# Fitting a nanobody to an acidic patch on an SMI1/KNR4 protein

How does a binder grip a surface crowded with negative charge? This site, on an SMI1/KNR4 family protein from Polyangia, mixes aspartates and glutamates with a phenylalanine and exposed strand backbone. Burying such groups strips away their water, a cost the binder must repay.

Target sequence: MAKNRIYAACEAMDDDFNFFRGGPPGAAAIAALEAELGRPLPPGHRELVAAAGCVAVVANDKVWPAPQAYEIRPRWQMIRGLELFGVAPSGHPLELAGKRAELVELTEDEDLIPLGKVIGVNRWLCADVDGDVQWWEQDEGAFVDGVVEAVEEFLDQLAKDKQKIKKEGVQRS

Starting nanobody: EVQLVESGGGLVQTGDSLRLSCAASGSDISNKDAAWFRQAPGKQRELVARVTSDNEAHYADFAKVRFTISRDTAKQTVYLQMSSLRPEDTAVYYCAVLINGRKYWGQGTQVTVSS

The predicted pose of the binder on its target:
């Protein structure tokens, strides 16, 4: 079977990152999620959910310390990881169905499906009714070419930013 | 009310160039993500090109060499310059803009490329 590109991109992050994965659900659980959403998950994301249920990648605190409350850093230093939602137990932080309600409150748009969220800032990867994917943050949207491309580009930049942190440390205000 | 109006489509010959325009009204699109999509008969709509809020352009593989997306903030207009047109470029071309995270569509403009 062809390897899922999103999973492979997450797995390829070095051991300065923590890689969480849920576990592959059965086909019935994926079908139930899509039935609840009223439409299929976007290409790439569906394959990730089939392979791992849900995933998260986050920088290790030893290399890239998480900010304390009220700490001010340059914005790029706040961006330490990515959560990708899917099938997970009810109430789990990466359960897609639970994140839908949160996204609706933020966007006032019941038709957006949450695919993921950046760790450290309130930026969401979401799909609209047409199947088009965007990054959404603070009422601003940015088109992406697709889920795979968005995740690969994000993780590539995250790896570069981690190397800069290793060399220079975090900037504290 | 936000409105997007595409223009510049038409019937052209293989190898011709064509410039599509998408005029926006009802909102300032100077720092908004904008895109061109196309839909050929019997096919799914596909992304052609997008320009980010920072004016970076991104292209589908089929468009990378032959098409250019740009924005004129004074005219509130997004352009798609198409060159070396081929029969497979025949489609209705749609402009889309993300404003406050919501996608707005134009009505589309037909491009037909004959042999």
């Amino acid at each position: 079977m062809a390897k899922n590109r999103i999973y492979a991109a997450c797995e390829a992050m070095d051991d300065d990152f923590n890689f969480f994965r849920g576990g592959p659900p059965g086909a019935a659980a994926i079908a139930a999620l899509e039935a609840e959403l009223g439409r299929p998950l976007p290409p790439g994301h569906r394959e990730l959910v089939a392979a791992a249920g849900c995933v998260a990648v986050v920088a290790n605190d030893k290399v890239w310390p998480a900010p304390q409350a009220y700490e001010i850093r340059p914005r790029w230093q706040m961006i330490r990881g990515l959560e990708l939602f899917g099938v997970a137990p009810s109430g789990h932080p990466l359960e897609l169905a639970g994140k839908r309600a949160e996204l609706v409150e933020l966007t006032e748009d019941e038709d957006l499906i949450p695919l993921g969220k950046v760790i450290g800032v309130n930026r969401w990867l979401c799909a609209d009714v047409d199947g088009d994917v965007q990054w959404w943050e603070q009422d601003e949207g940015a088109f992406v070419d697709g889920v795979v491309e968005a995740v690969e580009e994000f993780l590539d930049q995250l790896a570069k930013d981690k190397q800069k942190i290793k060399k220079e440390g975090v900037q504290r205000s | 009310e936000v409105q997007l109006v595409e223009s510049g489509g038409g019937l052209v010959q293989t190898g011709d160039s064509l410039r599509l325009s998408c005029a926006a009204s009802g909102s300032d699109i100077s720092n908004k993500d904008a895109a061109w999509f196309r839909q050929a008969p019997g096919k799914q709509r596909e992304l052609v090109a997008r320009v980010t809020s920072d004016n970076e352009a991104h292209y589908a593989d089929f468009a990378k060499v032959r098409f250019t997306i740009s924005r004129d903030t004074a005219k509130q207009t997004v352009y798609l310059q198409m060159s070396s047109l081929r029969p497979e470029d025949t489609a209705v071309y749609y402009c889309a803009v993300l404003i406050n995270g919501r996608k707005y569509w134009g009505q589309g403009t037909q491009v037909t490329v004959s042999s």

Numbering runs sequentially along each chain, without an antibody scheme. All structures and effects here come from computer prediction, not measurement. Each mutant is compared with the reference, the best design so far, and every swap is in the binder.

## A34P

What does proline do at this CDR1 position? The mutant is predicted to bind worse. Alanine only grazes target F143, and proline makes no steady contact. So small a loss explains little; proline may instead distort the local backbone.

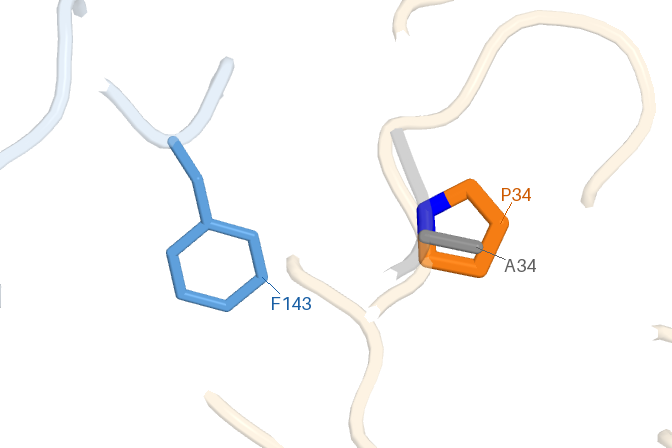
A34P beside target F143, with the old side chain gray, the new one orange and target residues blue. Dashes in these pictures mark polar contacts in a single prediction; the description keeps to bonds found in a majority of the models.

## A35T

Can threonine replace the next alanine in CDR1? Predicted binding is far worse. A35 rests against target F143, whereas the mutant has no reliable docked position. A branched, polar side chain probably fits poorly so close to the ring.

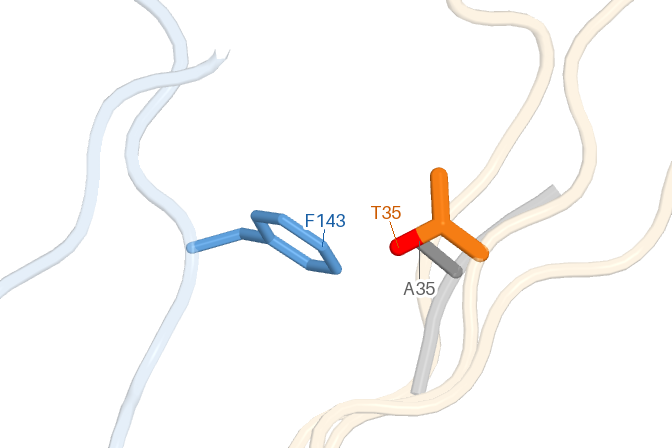
A35T beside target F143.

## R102Y and K103Y

How do two tyrosines fare in CDR3? The pair is predicted to bind far worse. R102 hydrogen-bonds to the backbone of target E108, while K103 forms salt bridges with target D128, D130 and D132 and packs on F143. The mutant cannot be placed confidently. Losing two positive charges is a plausible cause, though their shares are unresolved.

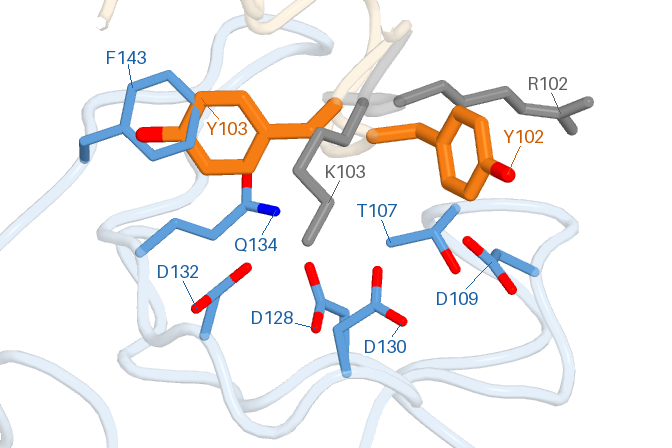
R102Y and K103Y, laid onto the reference pose, near target D109, D128, D130, D132 and F143.

## A96V

What follows from enlarging this alanine at the base of CDR3? The mutant is expected to bind worse. A96 just brushes target F143, and with valine the docking becomes uncertain. There may be little room for two more methyl groups.

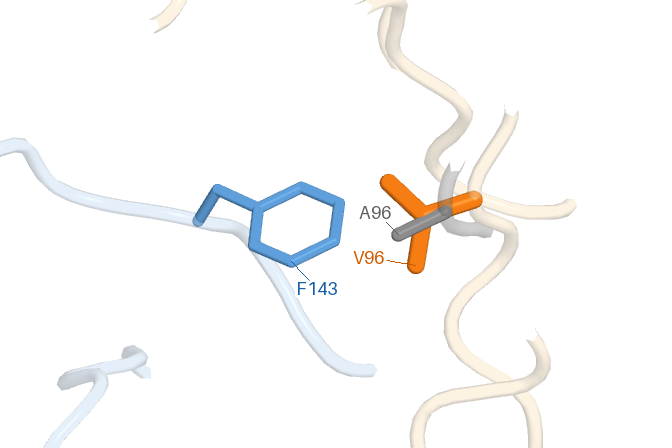
A96V beside target F143.

## L98V

How does a shorter hydrophobic residue do in CDR3? Valine is predicted to bind far worse. L98 lies across target Q134, G141, A142 and F143, and the mutant finds no convincing pose. Valine probably lacks the reach to cover that patch.

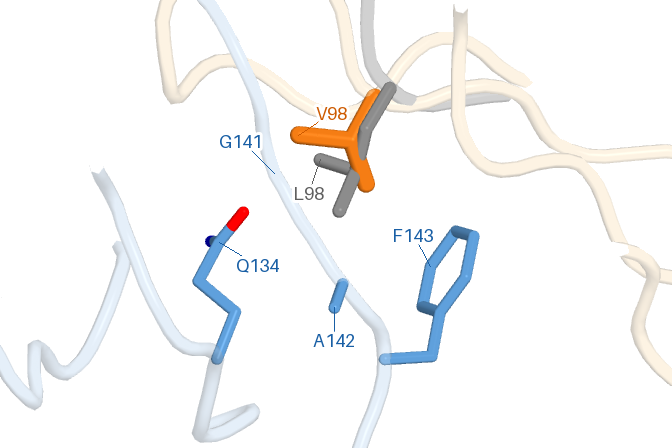
L98V with target Q134, G141, A142 and F143.

## D33Y and N100R

What about tyrosine in CDR1 with arginine in CDR3? Modelled binding is worse. D33 packs on target A142 and F143 and hydrogen-bonds to the F143 backbone; Y33 loses that bond and lies on G141 and A142. R100 packs on target D139, which asparagine hardly reaches, but framework F37 loses contact with F143. The weakened hold on F143 may outweigh any gain.

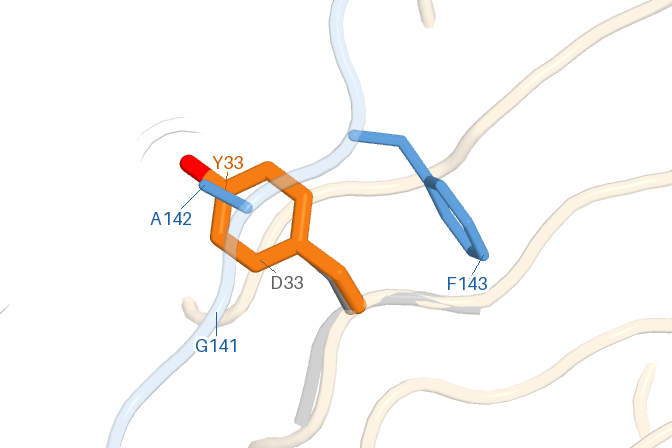
D33Y with target G141, A142 and F143.

## K103Y

What happens when only the lysine becomes tyrosine? Again, the mutant is predicted to bind far worse. K103 bridges three target aspartates, and no dependable pose emerges with tyrosine. This swap is damaging even with R102 intact, presumably because a neutral ring cannot offset the clustered charge.

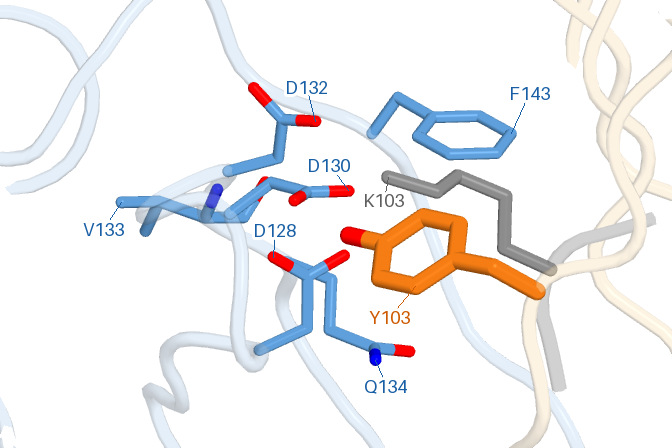
K103Y with target D128, D130, D132 and F143.

## A96H

How does histidine fare at the base of CDR3? It is expected to bind far worse. Alanine's light touch on target F143 gives way to an uncertain complex. Valine and the bulkier histidine together suggest a tight space.

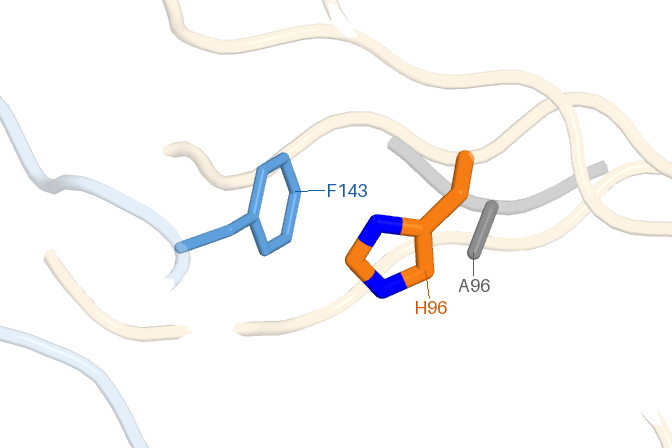
A96H beside target F143.

## D33Y

What does the CDR1 tyrosine do alone? Predicted binding is far worse. D33 bonds to the backbone of target F143, while this mutant lacks a trustworthy pose. The ring seems too large for that role, and the milder loss in the earlier pair suggests that N100R partly compensates.

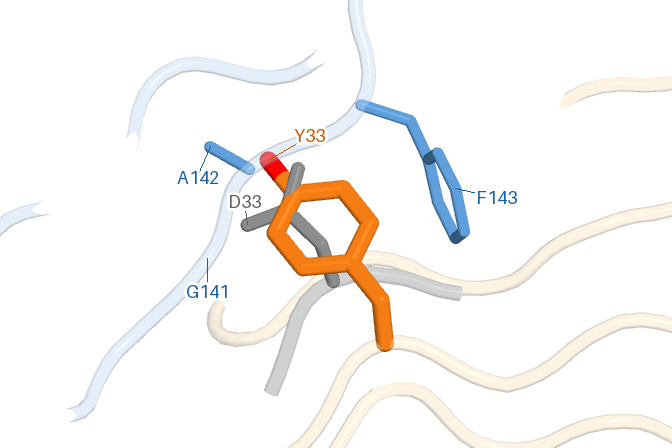
D33Y with target G141, A142 and F143.

## A96V and L98G

What if one CDR3 side chain grows and another disappears? This mutant is predicted to bind far worse. A96 and L98 both adjoin target F143, and their replacements yield no credible docking. A96V is already unfavorable, and removing leucine's broad packing likely adds to the damage.

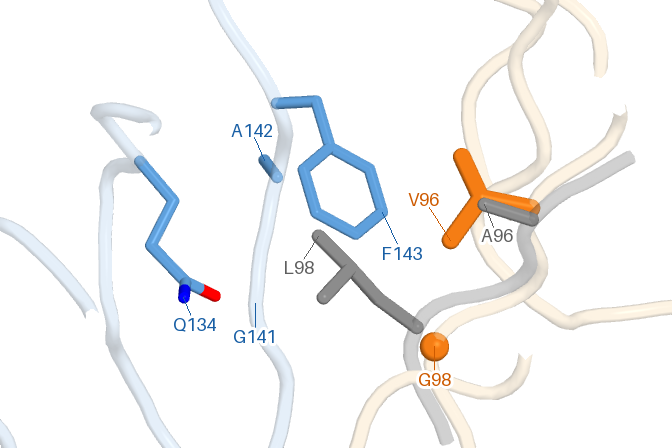
A96V and L98G with target Q134, G141, A142 and F143.

## N100K

How does lysine do at this CDR3 position? The mutant is predicted to bind better and becomes the reference. Asparagine skims target W136 and D139, whereas lysine packs on D139. No salt bridge appears, but a longer, positive side chain plausibly suits this acidic loop.

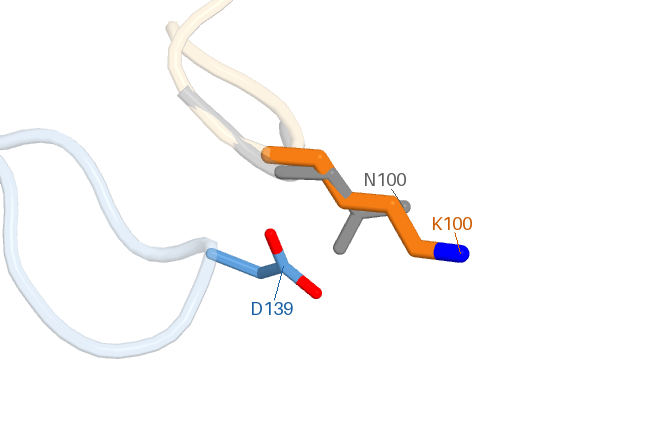
N100K beside target D139.

## R50K and K103A

What comes of lysine in CDR2 and alanine in CDR3? Together they are expected to bind far worse. R50 forms a salt bridge with target D145, bonds to the F143 backbone and packs on F143 and V144; K103 serves the aspartate cluster. The mutant's placement is unreliable. Lysine has fewer hydrogen-bond donors than arginine and alanine has no charge, so either swap could be responsible.

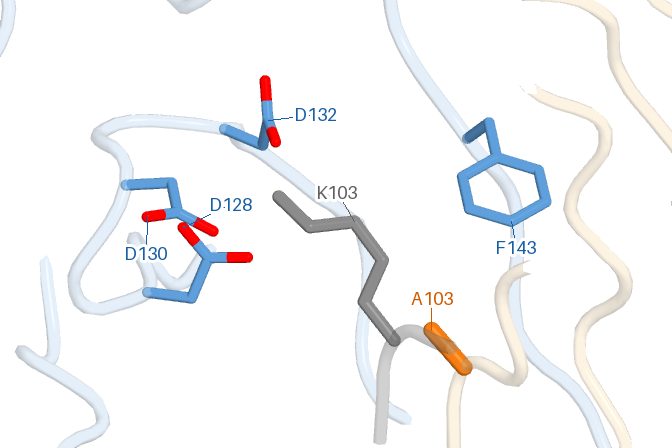
K103A with target D128, D130, D132 and F143.

## L98F

How does an aromatic ring compare with leucine? It is predicted to bind worse. F98 covers the same four target residues, and A96 now packs on F143. However, binder G101 trades its hydrogen bond with target Q134 for one with the D139 backbone, and K103 stops packing on D130. The ring appears to nudge CDR3 out of position.

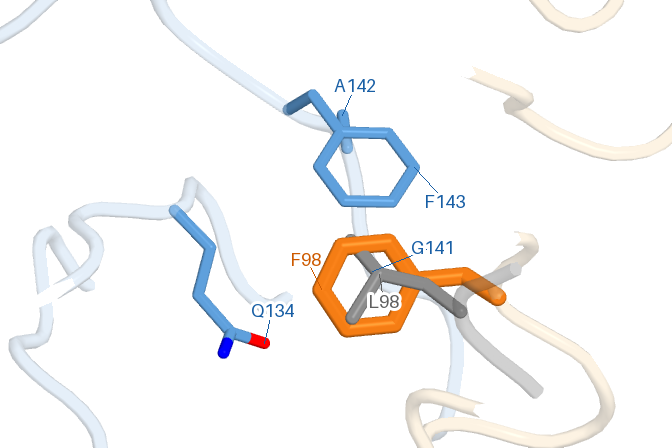
L98F with target Q134, G141, A142 and F143.

## A34M and K100H

What about methionine in CDR1 with histidine in CDR3? Modelled binding is better, and both swaps enter the reference. M34, like alanine, scarcely meets target F143. H100 keeps the packing on target D139 and adds hydrogen bonds to its side chain and backbone. Those bonds could explain the gain, but neither swap is tested alone.

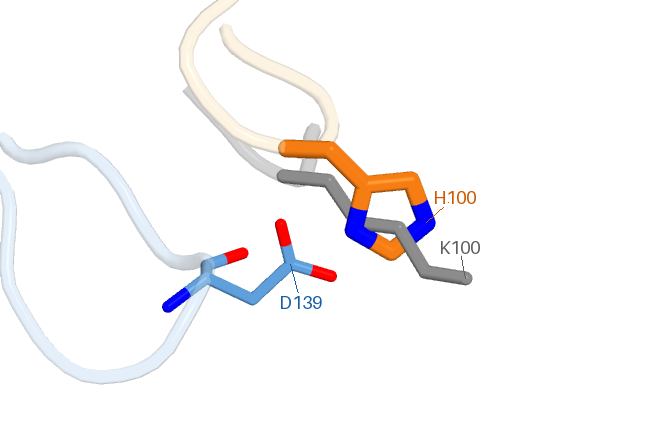
K100H beside target D139.

## R102L

Can leucine stand in for the CDR3 arginine? The mutant is predicted to bind far worse. R102 bonds to the backbone of target E108 and packs on D109; leucine merely grazes D109. An uncharged side chain with no hydrogen-bond donor seems ill suited to this acidic loop.

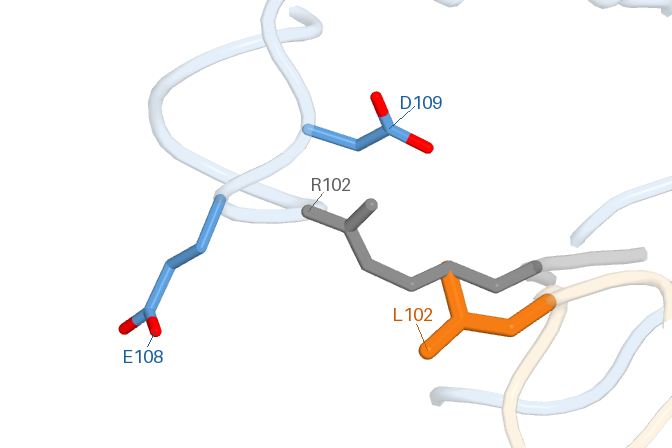
R102L with target E108 and D109.

## R50M

What does methionine do in CDR2? Expected binding is worse. It still packs on target F143 but loses arginine's bond to that residue's backbone and the salt bridge with D145. Packing alone apparently cannot replace these polar links.

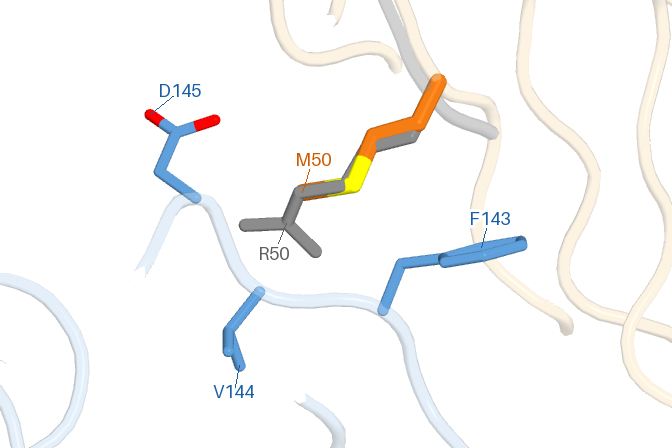
R50M with target F143, V144 and D145.

## D33S

How does serine compare with the CDR1 aspartate? This mutant is predicted to bind far better and becomes the reference. S33 keeps the backbone bond to target F143 and the packing on A142, though it no longer packs on F143. Elsewhere, A96 settles against F143 and R102 stops packing on D109. The contacts hardly explain so large a gain; shedding a negative charge near an acidic surface may.

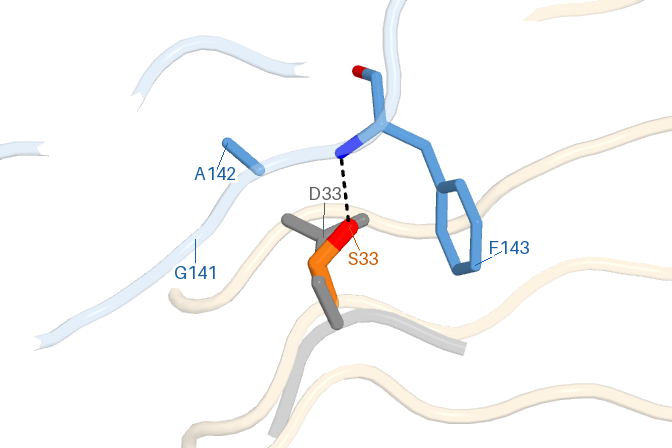
D33S with target G141, A142 and F143.

## What this target wants

The best design carries D33S, A34M and N100H. It has a confidently modelled interface and is predicted to bind far better than the start.

Final nanobody: EVQLVESGGGLVQTGDSLRLSCAASGSDISNKSMAWFRQAPGKQRELVARVTSDNEAHYADFAKVRFTISRDTAKQTVYLQMSSLRPEDTAVYYCAVLIHGRKYWGQGTQVTVSS

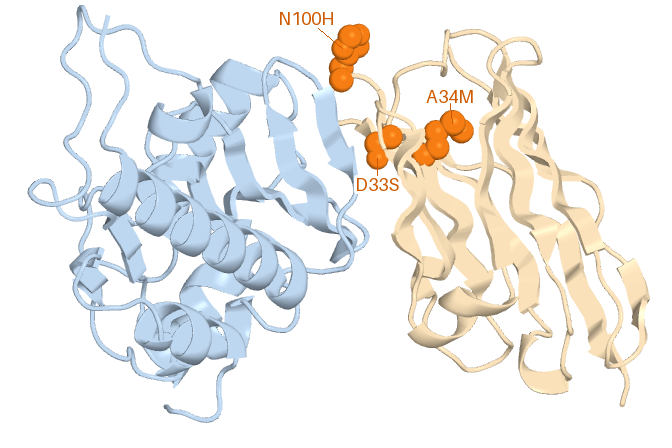
The final complex, with the target pale blue, the binder pale orange and side chains that differ from the start as orange spheres.

The predictions favor a close fit around target F143. Binder positions 35 and 96 do best as alanine, and position 98 as leucine, with both smaller and larger replacements faring worse. Position 33 favors a small, neutral residue that can hydrogen-bond to the target backbone.

Around that center, they favor positive charges and hydrogen-bond donors: binder K103 for target D128, D130 and D132, R102 for the E108 backbone, and R50 for D145 and the F143 backbone. Position 100 does well with lysine or, alongside M34, histidine against D139. Binder K32, F37, R45, L47, G101 and W105 also make contacts but go untested.

The swaps to avoid, by these predictions, are proline at 34, tyrosine at 33, added bulk at 35 or 96, and neutral replacements for R50, R102 or K103.